Side-chain swaps in a minibinder against the UPF0122 protein FN960_11280

The target is the UPF0122 protein FN960_11280 from Bacilli, and the sequence used may be one domain of it. Its site is a largely helical surface that joins a stretch near the N-terminus with the C-terminal helices. An 82-residue minibinder lies against it with two helices. Every structure and binding effect described here is predicted by computation, not measured.

Target sequence: MLDKTLRMNYLFDFYHSLLTLKQREYMSQYYLDDFSLGEIAEQFEVSRQAVYDNIKRTEAMLEEYENKLRLLEKFEERTRLLTQMKTAIQQNATPDEMQNLIDMIEKLD

Starting binder: SEASRRIREALRRARRRFREQIREILEVARERYGDNPELLRRFVEAMMRAFRRVRAEVEDGDDDDDDDDEEFLAYLEALRSR

Each design makes one or more swaps in the baseline, the best binder so far, and is compared with it. Swaps carry forward only when a design becomes the new baseline.

The first design combines A50N and R53W, and is predicted to be severely damaging. In the starting binder, both residues lie on helix 2 against target E106, and R53 hydrogen bonds to its backbone. The variant cannot be placed reliably on the target. Lost positive charge or added bulk beside the glutamate could be responsible.

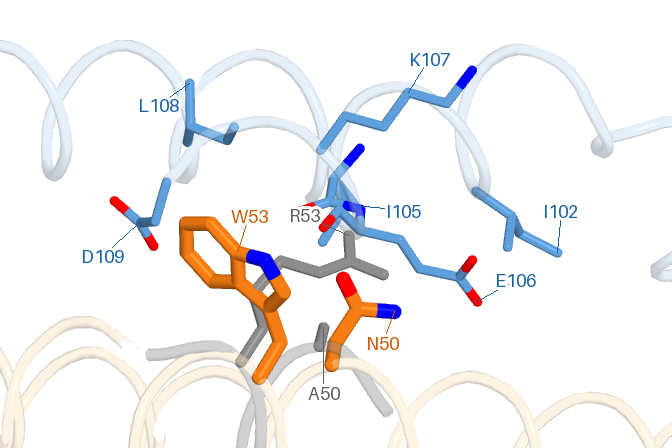
A50N and R53W are overlaid on the earlier pose near target I105, E106 and D109, with old side chains gray, new ones orange and target residues blue. Throughout, dashed lines are the polar contacts of just the one model drawn; some don't hold up in repeat predictions, and the text doesn't count them.

R17S with I25E, both on helix 1, underperforms in silico. Serine gives up the arginine's salt bridge to target D13 and its packing on target F14 and F75. Glutamate hydrogen bonds to the backbone of target K86, but brings a charge among the target's nonpolar L82, M85 and I89, and the binder shifts. Either change could account for the decline.

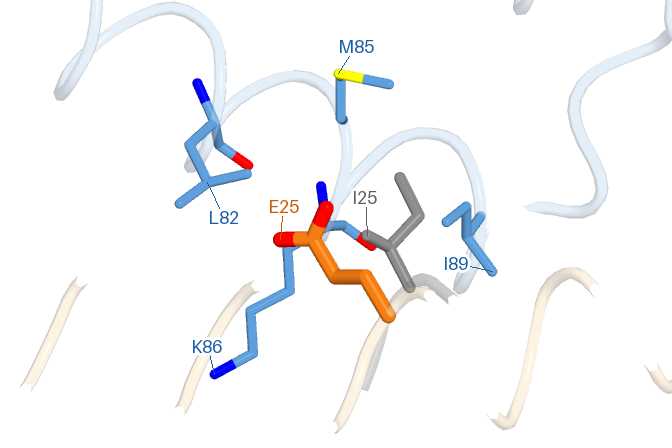
I25E is shown among target L82, M85, K86 and I89, with the old binder overlaid on the new pose.

A design carrying E9K and V28E is inferior by the score. On helix 1, position 9 loses its steady contact with target S17, while position 28 keeps target K86 but leaves I89. Binder R13 also loses its salt bridge to target D13. Glutamate may suit the nonpolar I89 less well than valine does, though the swaps are not separated.

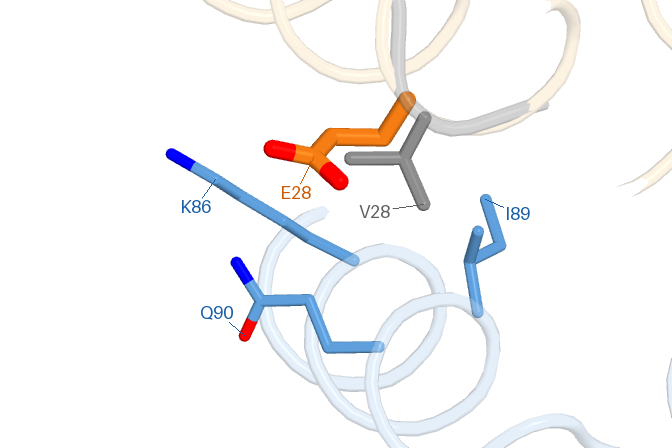
V28E is shown near target K86, I89 and Q90, with the old binder overlaid on the new pose.

E9Y alone is predicted to be advantageous. Tyrosine rests against target S17 just as glutamate does. It offers a broad, uncharged ring in place of a carboxylate, but the contacts do not explain the gain. This design becomes the baseline.

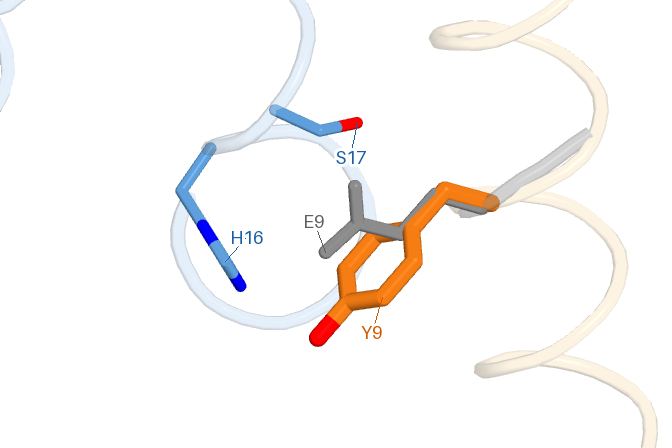
E9Y is shown beside target H16 and S17.

Together, I25F and L39M outperform the baseline in silico. Phenylalanine meets the same target residues as isoleucine, namely L82, M85, K86 and I89. On helix 2, methionine keeps the contact with target P95 and drops that with T94. The larger ring at position 25 may cover its hydrophobic patch more fully, although neither swap is tested alone. Both carry forward.

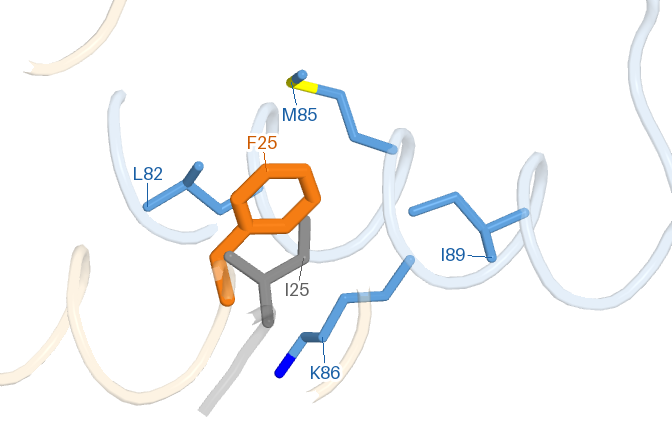
I25F is shown with target L82, M85, K86 and I89.

The swap V54A is predicted to be tolerated, with no clear change. This helix 2 valine only grazes target R78, and alanine grazes target R78 and D109, so the position seems peripheral. A salt bridge appears between binder E57 and target K74 without evident benefit. The baseline stands.

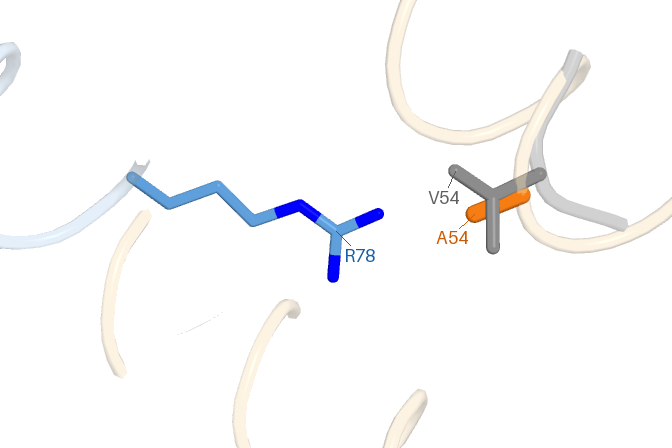
V54A is shown near target R78.

With L11V, the design is level with the baseline by the score. The shorter side chain on helix 1 nearly withdraws from target L71, while binder I7 picks up target L69. Close packing by this leucine appears dispensable or compensated, and the swap is not kept.

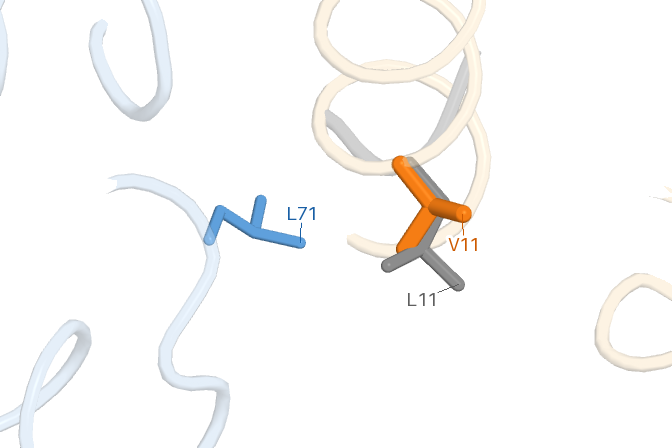
L11V is shown beside target L71.

Combining Q21I, V54A and E57Q gives a design that is superior by the score. On helix 1, Q21 hydrogen bonds to target T79 and the backbone of target F75. Isoleucine trades those bonds for wider packing across target F75, R78, T79 and L82. Binder positions 54 and 57 remain at the margin of the interface. The patch may disfavor a polar side chain at position 21, although a contribution from the other swaps cannot be excluded. All three enter the baseline.

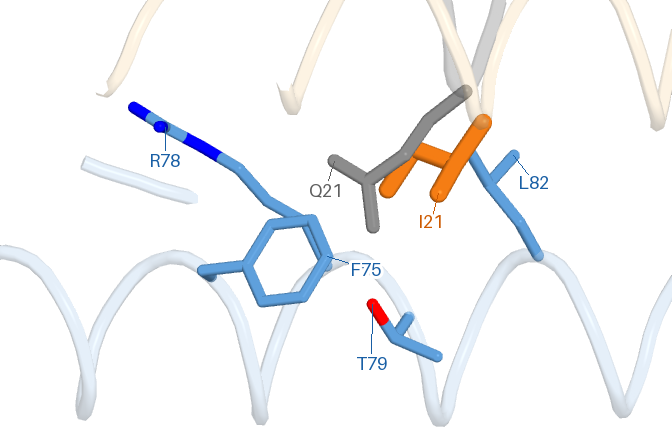
Q21I is shown among target F75, R78, T79 and L82.

A10G with E24Q underperforms by a wide margin in silico. A10 only brushes target F14, Y15, S17 and L71, and glycine brushes just F14 and L71. Position 24 hardly reaches target K86 in either form. Elsewhere, binder R13 and F43 lose some packing. The direct contacts explain little, but glycine's flexibility may destabilize helix 1.

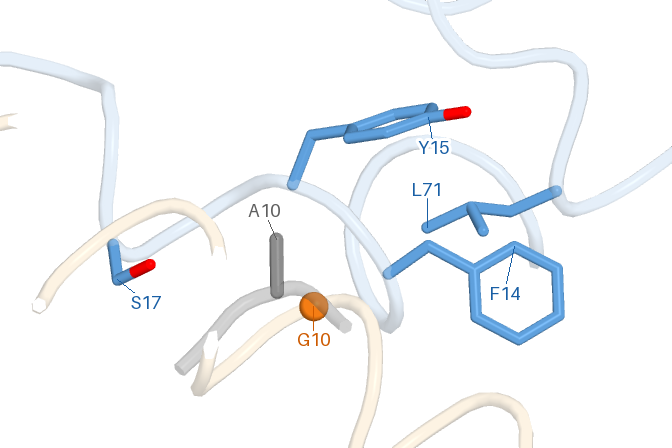
A10G is shown near target F14, Y15, S17 and L71.

The set I21D, V28D and R53N is far inferior by the score. D21 forms a salt bridge with target K86 but leaves target F75, R78 and T79, and D28 retains only target I89. N53 exchanges the arginine's bonds to target I105 and E106 for a hydrogen bond to D109. The binder shifts, and its R6 and Y9 part from target S17. Placing two carboxylates along a largely nonpolar surface is a plausible cause, as is the lost arginine.

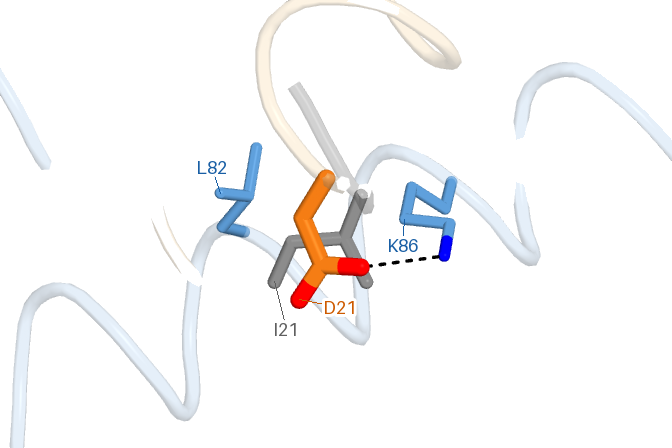
I21D is shown with target L82 and K86, with the old binder overlaid on the new pose.

Y9E, R17Y and F43V together match the baseline in silico. E9 still touches target S17. Y17 replaces the salt bridge to target D13 with a hydrogen bond, keeps target F14 and F75, and adds target Y10. On helix 2, valine scarcely reaches target M85, M98 and I102, which phenylalanine covers. Gains and losses may cancel, and the baseline is unchanged.

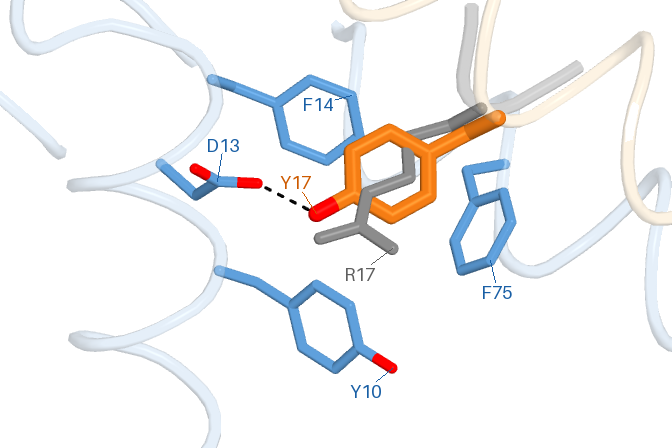
R17Y is shown among target Y10, D13, F14 and F75.

A related design, with Y9E, I21G and F43V, is predicted to be tolerated, with no net gain. E9 stays against target S17, but glycine keeps only a faint contact with target L82, and valine only faint ones with target M98 and I102. Binder R13 finds new hydrogen bonds to target F14 and S17 while losing its salt bridge. The contacts do not explain why so much packing can go, which cautions against crediting the earlier gain to isoleucine's bulk. The baseline is retained.

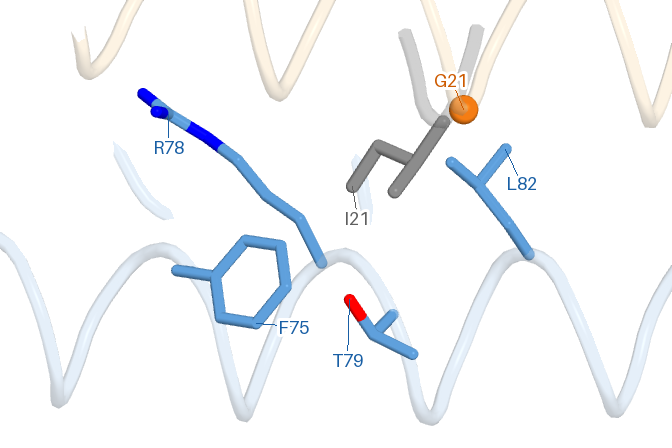
I21G is shown with target F75, R78, T79 and L82.

R6A with Y33L is equivalent to the baseline by the score. Position 6 hydrogen bonds to target S17 through its own backbone, so alanine preserves the bond, and it also touches target L18. At the other end of helix 1, leucine keeps tyrosine's contact with target I89 and adds M98. Neither swap carries forward.

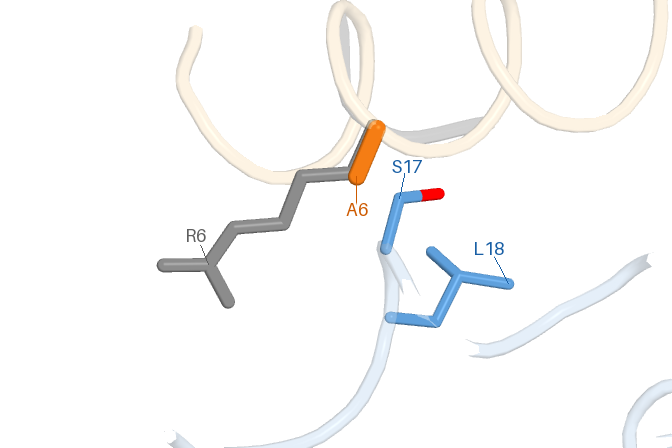
R6A is shown beside target S17 and L18.

Pairing F18K with Y33M is predicted to be highly damaging. In the baseline, these helix 1 residues lie against target R78 and I89 respectively, but the variant has no dependable bound arrangement. Lysine would put a positive charge beside the target's arginine, which makes F18K the likelier cause, though it is not isolated.

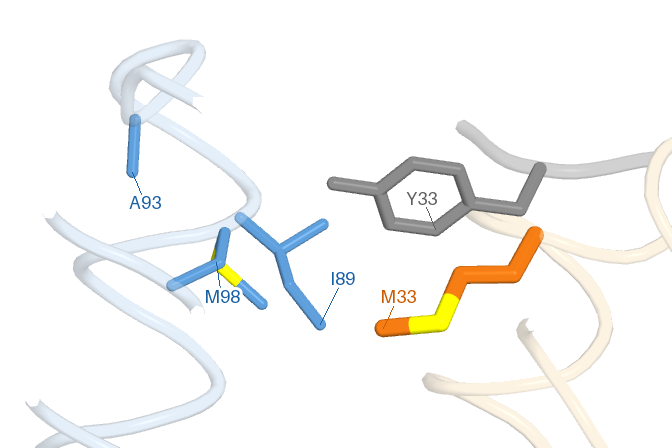
Y33M is shown near target I89, A93 and M98.

Y9E by itself is neutral in silico. Glutamate keeps the contact with target S17, while binder R13 loses its packing on target D13. The earlier advantage of tyrosine is thus not evident in this background, for reasons the contacts do not reveal. Y9 stays in the baseline.

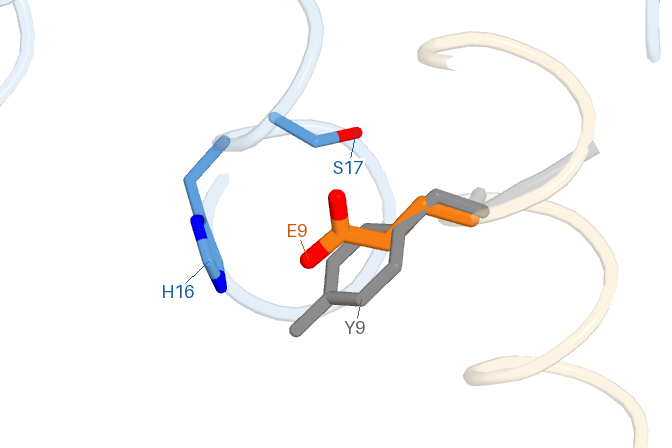
Y9E is shown beside target H16 and S17.

R13Y is predicted to be tolerated, bringing no clear change. This helix 1 arginine forms a salt bridge and a hydrogen bond with target D13 and lies against target H16. Tyrosine simply packs against target D13 and F14, and binder R17 loses its own salt bridge to D13. Aromatic packing may offset the lost charge pairs. The swap is not adopted.

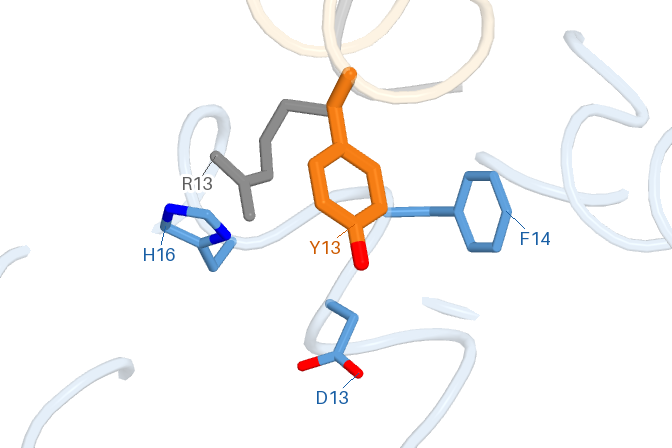
R13Y is shown with target D13, F14 and H16.

The best design overall carries E9Y, Q21I, I25F, L39M, V54A and E57Q. It far outperforms the starting binder in silico, and its interface is predicted with confidence.

Final binder: SEASRRIRYALRRARRRFREIIREFLEVARERYGDNPEMLRRFVEAMMRAFRRARAQVEDGDDDDDDDDEEFLAYLEALRSR

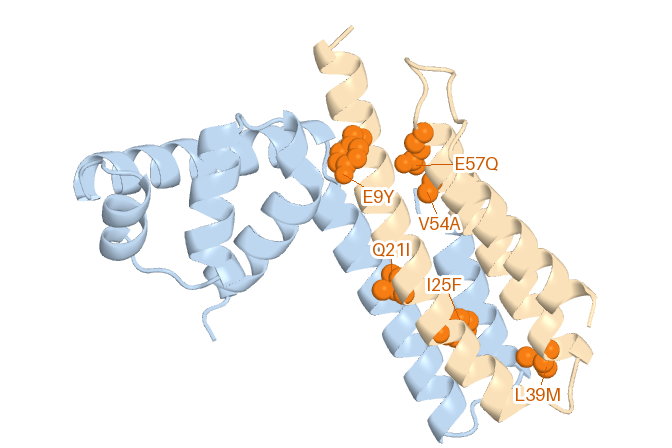
The final complex is shown with the target in pale blue, the binder in pale orange and the side chains that differ from the start as orange spheres.

The predictions favor a binder whose first helix presents a nonpolar face to the target from F75 to I89. That face has F18 against target R78, I21 among target F75, T79 and L82, F25 over target L82, M85 and I89, and V28 beside target I89. Toward the edges, the favored design pairs arginines with the target's acids: binder R13, R16 and R17 with D13, and binder R49 and R53 with E106. Tyrosine can stand in at position 13 and, alongside other swaps, at 17. Binder positions 6, 11, 43 and 54 accept smaller side chains in the combinations tried.

The predictions disfavor designs that put a charge at binder position 18, 21, 25 or 28, glycine at 10 or serine at 17, or that replace R53. Each of these warnings comes from swaps made together, so the recurring pattern, that charge on the nonpolar face fares poorly, is firmer than the verdict on any single position.